Interviewer: The target is a HIRAN domain-containing protein from Pseudomonadota: MEVEIFGPGLFAVQVVGESRRQGVLAAAAARGGEVSAVLRPEDDNPHDPNAVRVEIEGQLCGYLPRDTARLYRGNLAAAGDARLVVRCRARIAGGFLRPDGARAYYGLKLDLPPMVEE

The starting binder is a nanobody: QVQLQESGGGLVQPGSSLRLSCAASGFTFSDYTMHWVRQAPGKGPEWVSSISSDSSTINYATSVKGRFSISRDNPSKTLYLQMNSLRPEDSAVYYCARELSEKPSPNWIILVYRGQGTQVTVSS

Folding the sequences together gives this model.
Amino acid sequence: MEVEIFGPGLFAVQVVGESRRQGVLAAAAARGGEVSAVLRPEDDNPHDPNAVRVEIEGQLCGYLPRDTARLYRGNLAAAGDARLVVRCRARIAGGFLRPDGARAYYGLKLDLPPMVEE
Amino acid sequence: QVQLQESGGGLVQPGSSLRLSCAASGFTFSDYTMHWVRQAPGKGPEWVSSISSDSSTINYATSVKGRFSISRDNPSKTLYLQMNSLRPEDSAVYYCARELSEKPSPNWIILVYRGQGTQVTVSS
Repeated sequence: MEVEIFGPGLFAVQVVGESRRQGVLAAAAARGGEVSAVLRPEDDNPHDPNAVRVEIEGQLCGYLPRDTARLYRGNLAAAGDARLVVRCRARIAGGFLRPDGARAYYGLKLDLPPMVEE
Repeated sequence: QVQLQESGGGLVQPGSSLRLSCAASGFTFSDYTMHWVRQAPGKGPEWVSSISSDSSTINYATSVKGRFSISRDNPSKTLYLQMNSLRPEDSAVYYCARELSEKPSPNWIILVYRGQGTQVTVSS
């Protein structure tokens, strides 16, 4: 069952841990920079029970920031089910060439609704 | 089991009108808030409009407010979108969608069970 969550079009939520996933992000950037991201709760994460994986085309691209993940899980629970796997709009950022020829890392920004303490 | 089938799209000139329909089956249509969503080529899905189960609460995206009108007929399990003053930027595949649960989602729009869509193309 496919579930989509809609934000206000701001793409304000930054994904973390993407430095190790540059190939997936670079390929997406070449195709125009907007993609569908899958947010998958990772309840068995040993470092954060609120962790939320961010995936593009079935591949891990990073995680929601710790505080964002906690709020996201709480708000998702209030809306229906804290363990839902959902899709949202995402946008590739960064990846520009520096003057020395090195490439800045690609980042991923998500369009998620405002989050509040539950 | 849950099925949504959109129809009524077509190729029209700017300024034209179209009426989209969505036939619903496999769930109690009258219990759910229903939505229209559209997706243009190469873009992500864009929420368009919603209507509560009894039609008492209706919302529109800013881009369509004043031009589009959502309605529903619970006895026939049908959702409608009347689109007036169509613009080229309205060109997209339009999808009918059900809200996740029967309870309202006041802060978050979470949609499930969209159909195959109906194409709307607005060009001169």

Where do they meet?

Designer: All structures and binding outcomes here are computed, not measured. Numbering runs sequentially along each chain. The binder's CDR3 loop pairs with a target strand, I109 and L111 making backbone hydrogen bonds to target F6 and E4. Binder V37, P45 and W47 surround that F6, while binder W108 lies among target I5, Y72, N75, L76 and P113 and hydrogen-bonds to the backbone of target P114.

Interviewer: How does the first step, W108T/L111Y, fare?

Designer: The calculation strongly disfavors it. The binder cannot be placed reliably, so its new contacts are unknown. Losing the large tryptophan ring is a plausible cause, but either substitution could be responsible.

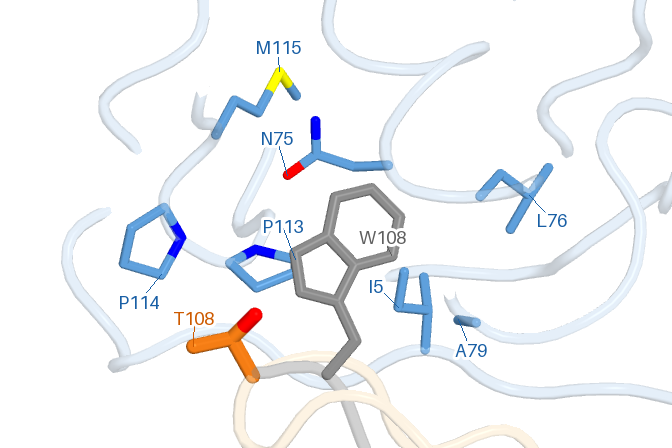
W108T laid onto the earlier pose near target I5, N75 and P113, with the old side chain gray, the new orange and target residues blue. Dashes in these pictures mark polar contacts in a single prediction; the text follows the consensus of the predictions, so the two can differ.

Interviewer: What about L100Y?

Designer: Predicted affinity is higher, making this the running best. Leucine touched target L84; tyrosine keeps that contact and also reaches target D81, adding a hydrogen bond. A ring with a polar tip seems to suit this partly greasy, partly acidic loop.

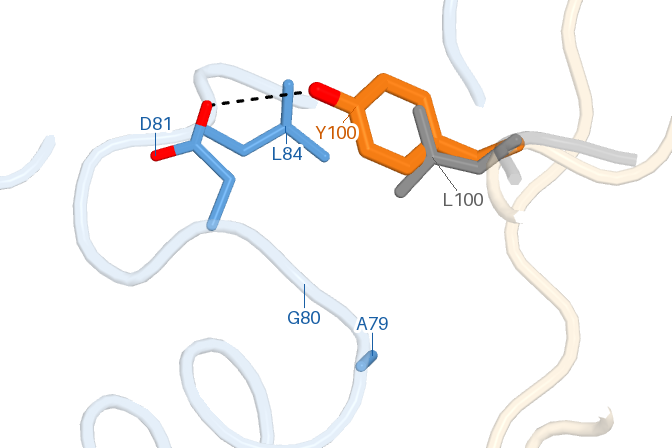
L100Y beside target D81 and L84.

Interviewer: And Y100N/W108M?

Designer: That is expected to reduce affinity. Asparagine loses target D81 and only grazes L84, while methionine gives up target L76, P113 and the P114 bond. Both smaller side chains cover less surface.

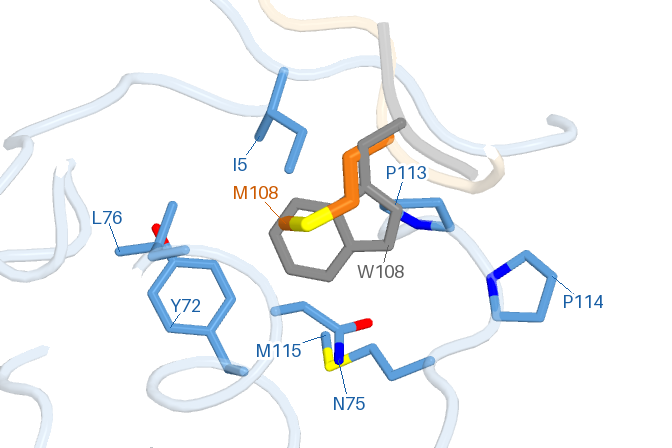
W108M among target I5, Y72, N75 and P113.

Interviewer: What does P106K/L111V do?

Designer: It is favored, and both substitutions carry forward. The contacts don't explain why: neither residue at 106 steadily touches the target, and valine keeps leucine's contacts with target E4 and F6.

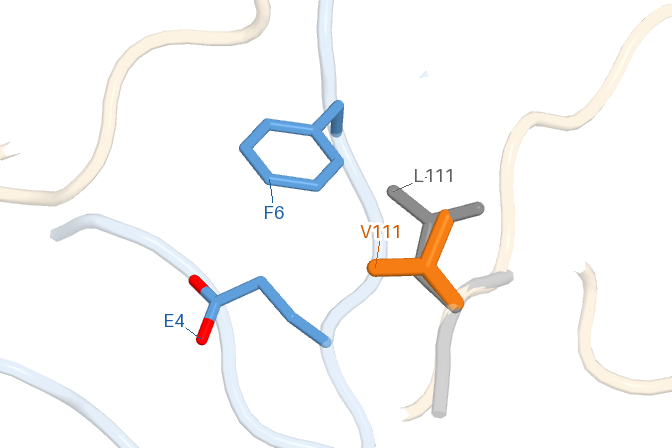
L111V beside target E4 and F6.

Interviewer: Then S101R/V112A?

Designer: The pair is expected to enhance affinity and joins the running best. Serine only brushed target A79, whereas the longer arginine hydrogen-bonds to the backbone of target G80. Alanine eases away from target M1 and V3, which binder Y100 and I110 respectively now touch. Either change could supply the gain.

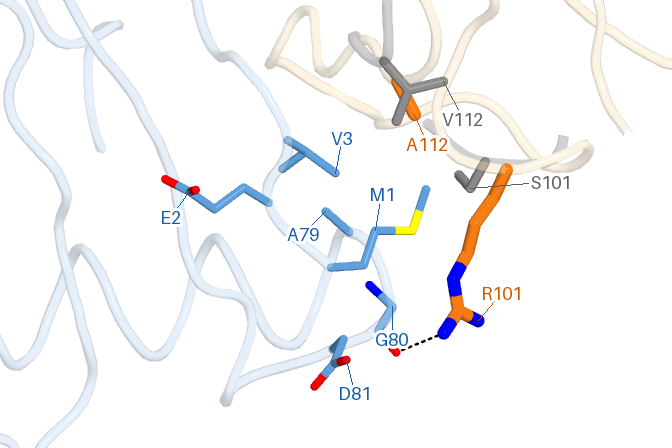
S101R/V112A with target M1, V3, A79 and G80.

Interviewer: How about V111F?

Designer: Predicted affinity is much lower. Contacts with target E4 and F6 persist, so they offer no explanation; perhaps the ring is too bulky beside the paired strands.

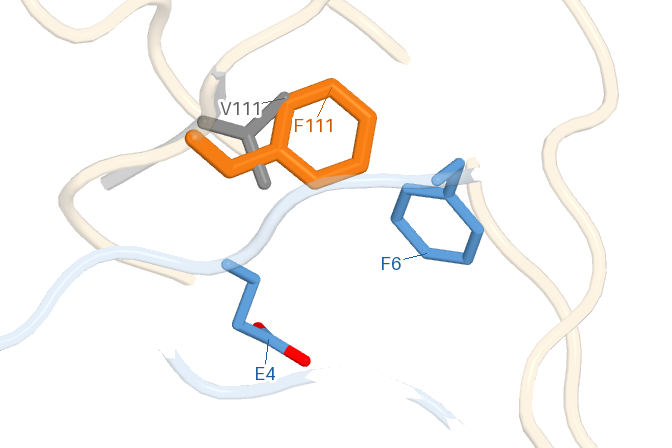
V111F beside target E4 and F6.

Interviewer: And V111H/Y113I?

Designer: This is heavily disfavored. Histidine keeps the backbone bond to target E4 but no longer rests against that residue, and isoleucine loses tyrosine's contact with target M1. Their effects cannot be separated.

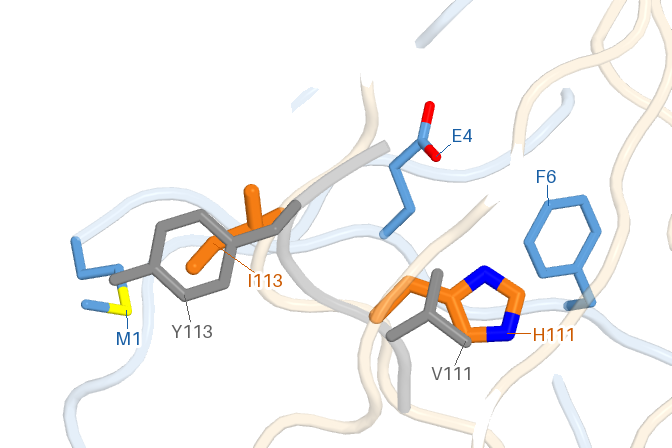
V111H/Y113I with target M1, E4 and F6.

Interviewer: What comes of S105Y/N107D?

Designer: Predicted affinity is much higher, giving a new running best. Where serine skimmed target A79, tyrosine lies along the target helix at N75, A78 and A79 and hydrogen-bonds to N75 and E118. Binder K106 now touches target V116 and forms a salt bridge with E118. Position 107 goes from faint contact to nothing steady, so tyrosine seems the likelier contributor.

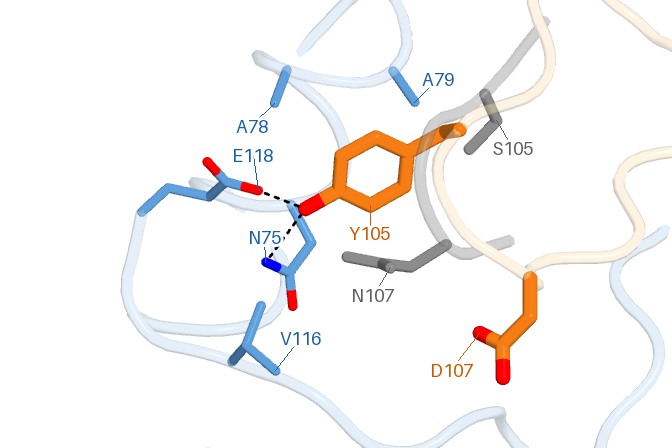
S105Y/N107D near target N75, A78, A79 and E118.

Interviewer: What about Y105S/V111L?

Designer: The calculation disfavors it. Serine surrenders most of the helix contact, and binder K106 loses its salt bridge. Leucine keeps valine's contacts, which points tentatively to position 105.

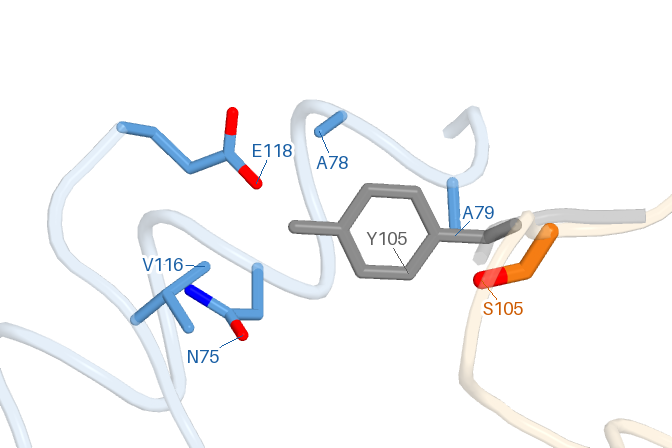
Y105S near target N75, A78, A79 and E118.

Interviewer: And W108L/I109F?

Designer: It is expected to reduce affinity sharply. Leucine loses target P113 and the P114 bond, while phenylalanine loses the backbone bond to target F6, suggesting disturbed strand pairing.

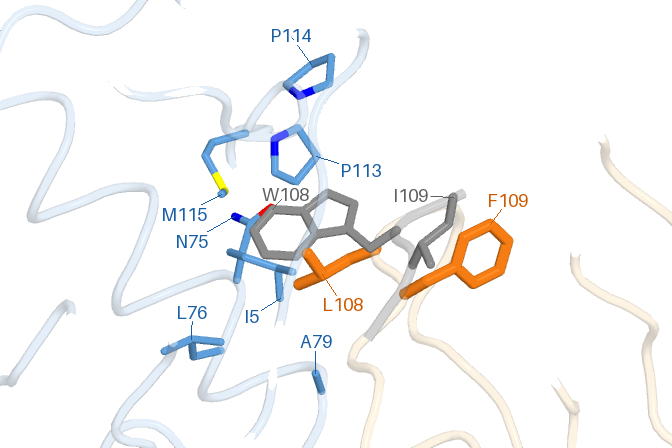
W108L/I109F with target I5, N75, P113 and P114.

Interviewer: How does Y100W/Y105R fare?

Designer: Predicted affinity is lower. Tryptophan shifts from target M1 and V3 toward A79, G80 and D81. Arginine forms a salt bridge with target E118, but binder K106 loses its own, so one charge pair may merely replace another.

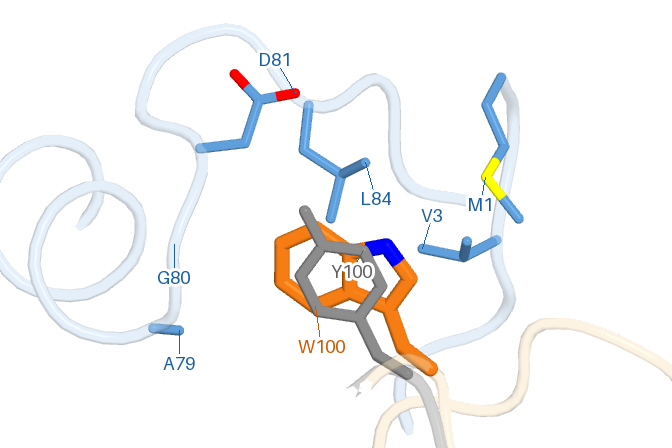
Y100W among target M1, V3, D81 and L84.

Interviewer: Then W108I/A112I?

Designer: That step is strongly disfavored. I108 still touches target I5, N75 and P113, but lacks the ring NH to donate a hydrogen bond to P114. I112 contacts target M1 more firmly than alanine did, while binder Y100 loses that contact, possibly through competition.

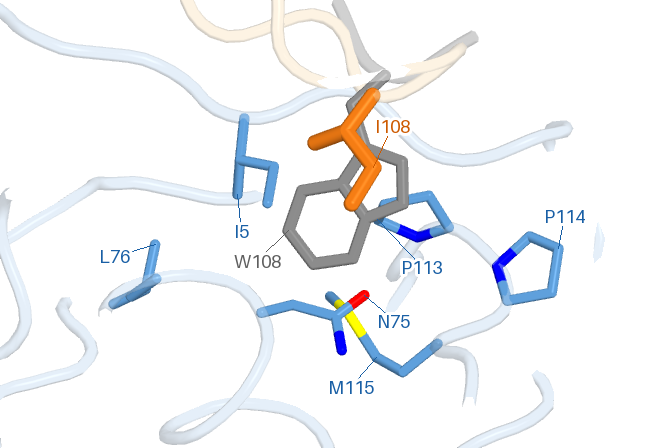
W108I among target I5, N75, P113 and P114.

Interviewer: What of I109L/V111Y?

Designer: Expected affinity is far lower. Both backbone bonds survive and tyrosine adds a hydrogen bond to target E4, although binder V37 loses target F6. As with V111F, a ring here may crowd the interface, though I109L could contribute.

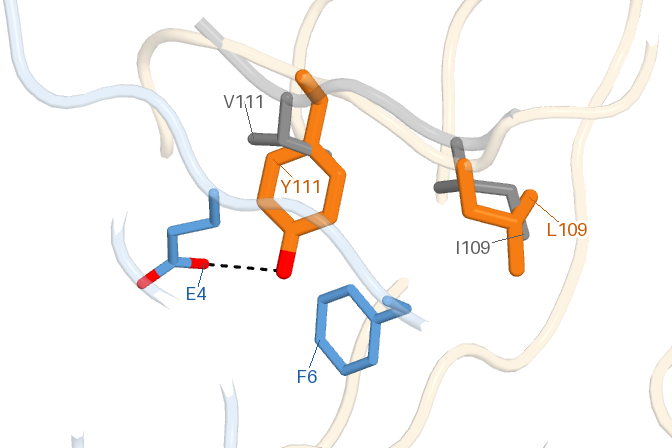
I109L/V111Y beside target E4 and F6.

Interviewer: And Y105R alone?

Designer: It is expected to reduce affinity. Arginine bonds to target N75 and E118 but loses A78, and binder K106 lets go of target V116 and E118. Tyrosine apparently covers the helix better while leaving the acidic partner available to lysine.

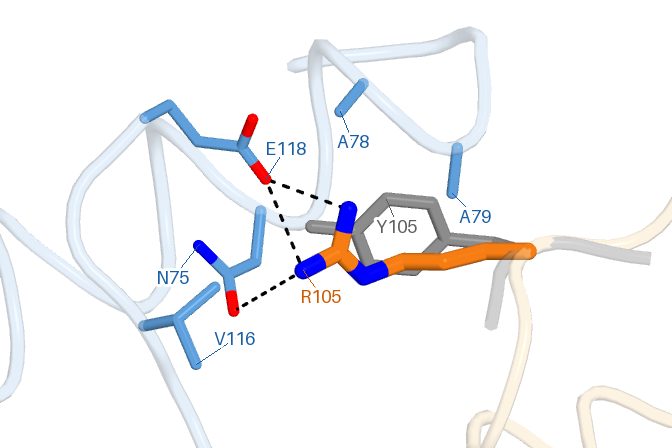
Y105R near target N75, A78, V116 and E118.

Interviewer: What does Y105S/A112Q do?

Designer: It is disfavored by the calculation. Serine bonds to the backbone of target A78 but forfeits the ring's broad contact. Glutamine settles against target M1 and V3, while binder Y100 loses M1. The new contacts apparently fail to compensate.

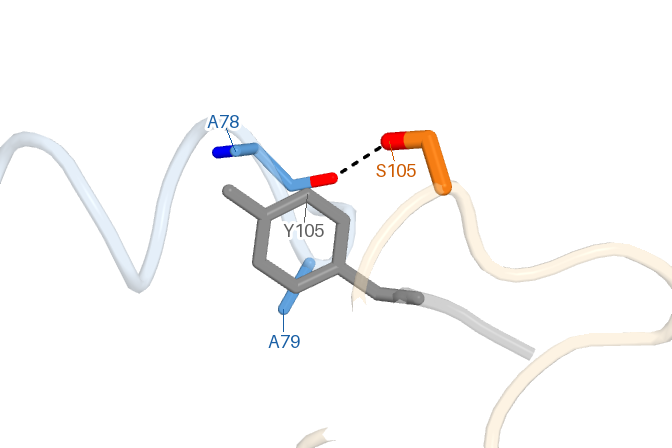
Y105S near target A78 and A79, with the old binder laid onto the new pose.

Interviewer: How about Y100F/I110N?

Designer: Predicted affinity drops steeply. Both positions keep their neighbors, and binder R101 loses some contact with target G80, which explains little. Placing polar asparagine against the target's hydrophobic V3 and I5 is probably costly, though tyrosine's missing hydroxyl may matter too.

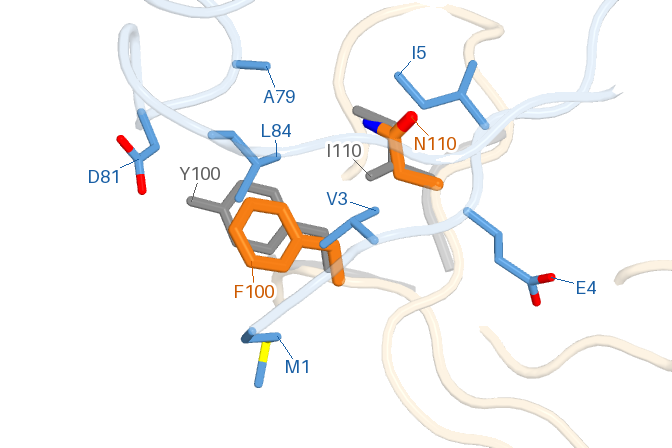
Y100F/I110N with target M1, V3, I5 and L84.

Interviewer: And Y105S/W108K?

Designer: The calculation weighs heavily against it. Serine again leaves the helix largely uncovered. Lysine keeps a bond to target P114 and adds one to N75, but loses I5, suggesting that hydrogen bonds cannot replace tryptophan's hydrophobic face.

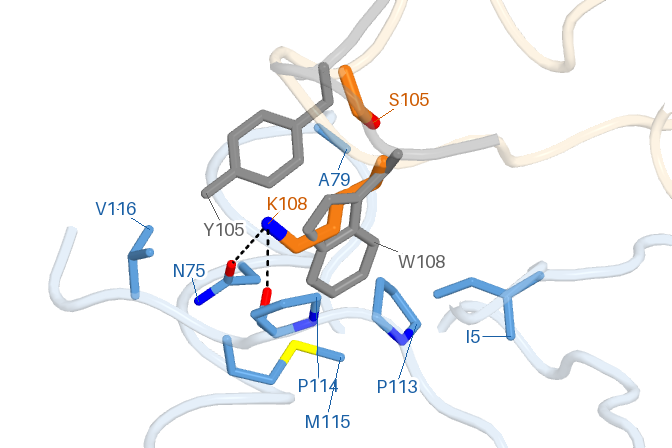
Y105S/W108K with target I5, N75, A79 and P114.

Interviewer: What about K106P/W108V?

Designer: A large reduction in affinity is expected. Proline loses target V116 and the E118 salt bridge, and of tryptophan's partners, valine retains only target I5. Both losses probably loosen the hold on the target's C-terminal tail.

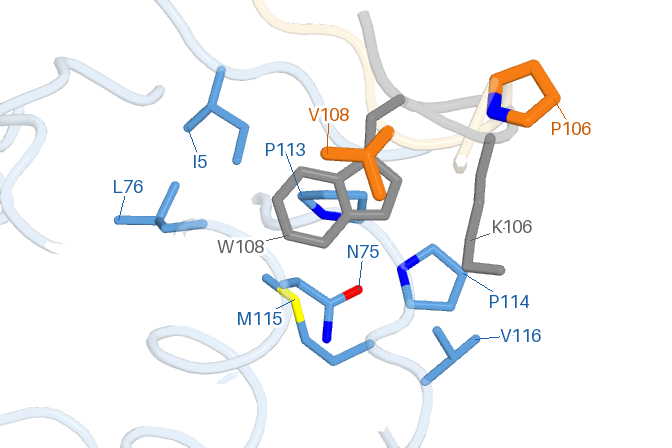
K106P/W108V near target I5, P113, P114 and V116.

Interviewer: Which design comes out best overall?

Designer: The running best reached with S105Y/N107D, whose predicted affinity is much higher than the start's and whose interface is confidently modelled. It carries L100Y/S101R/S105Y/P106K/N107D/L111V/V112A: QVQLQESGGGLVQPGSSLRLSCAASGFTFSDYTMHWVRQAPGKGPEWVSSISSDSSTINYATSVKGRFSISRDNPSKTLYLQMNSLRPEDSAVYYCAREYREKPYKDWIIVAYRGQGTQVTVSS

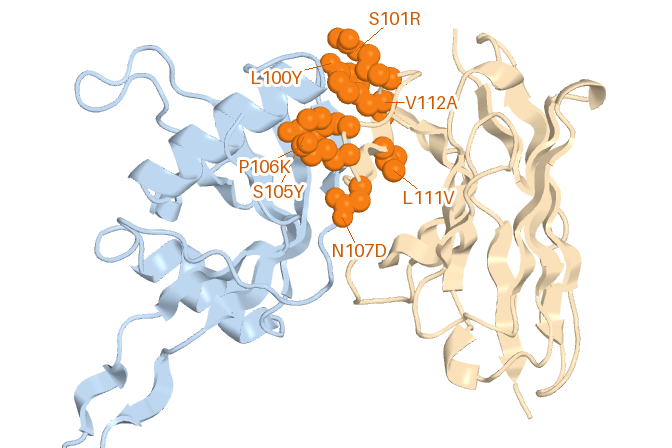
The final complex, with the target pale blue, the binder pale orange and side chains that differ from the start as orange spheres.

Interviewer: So what does this target want from a binder?

Designer: The predictions favor a CDR3 that pairs with the target strand through I109 and V111, with hydrophobic I110 against target V3 and I5, and framework residues around target F6. They favor tryptophan at 108, which combines a broad face with a hydrogen-bond donor; every replacement is disfavored, though each comes with a second substitution.

Around that core, they favor tyrosine at 100 beside target L84 and at 105 along the helix. Binder R101 reaching target G80, K106 pairing with target E118 and a small residue at 112 belong to the favored design, but none is tested alone. The calculations argue against rings at 111, serine or arginine at 105 and, less certainly, a polar residue at 110.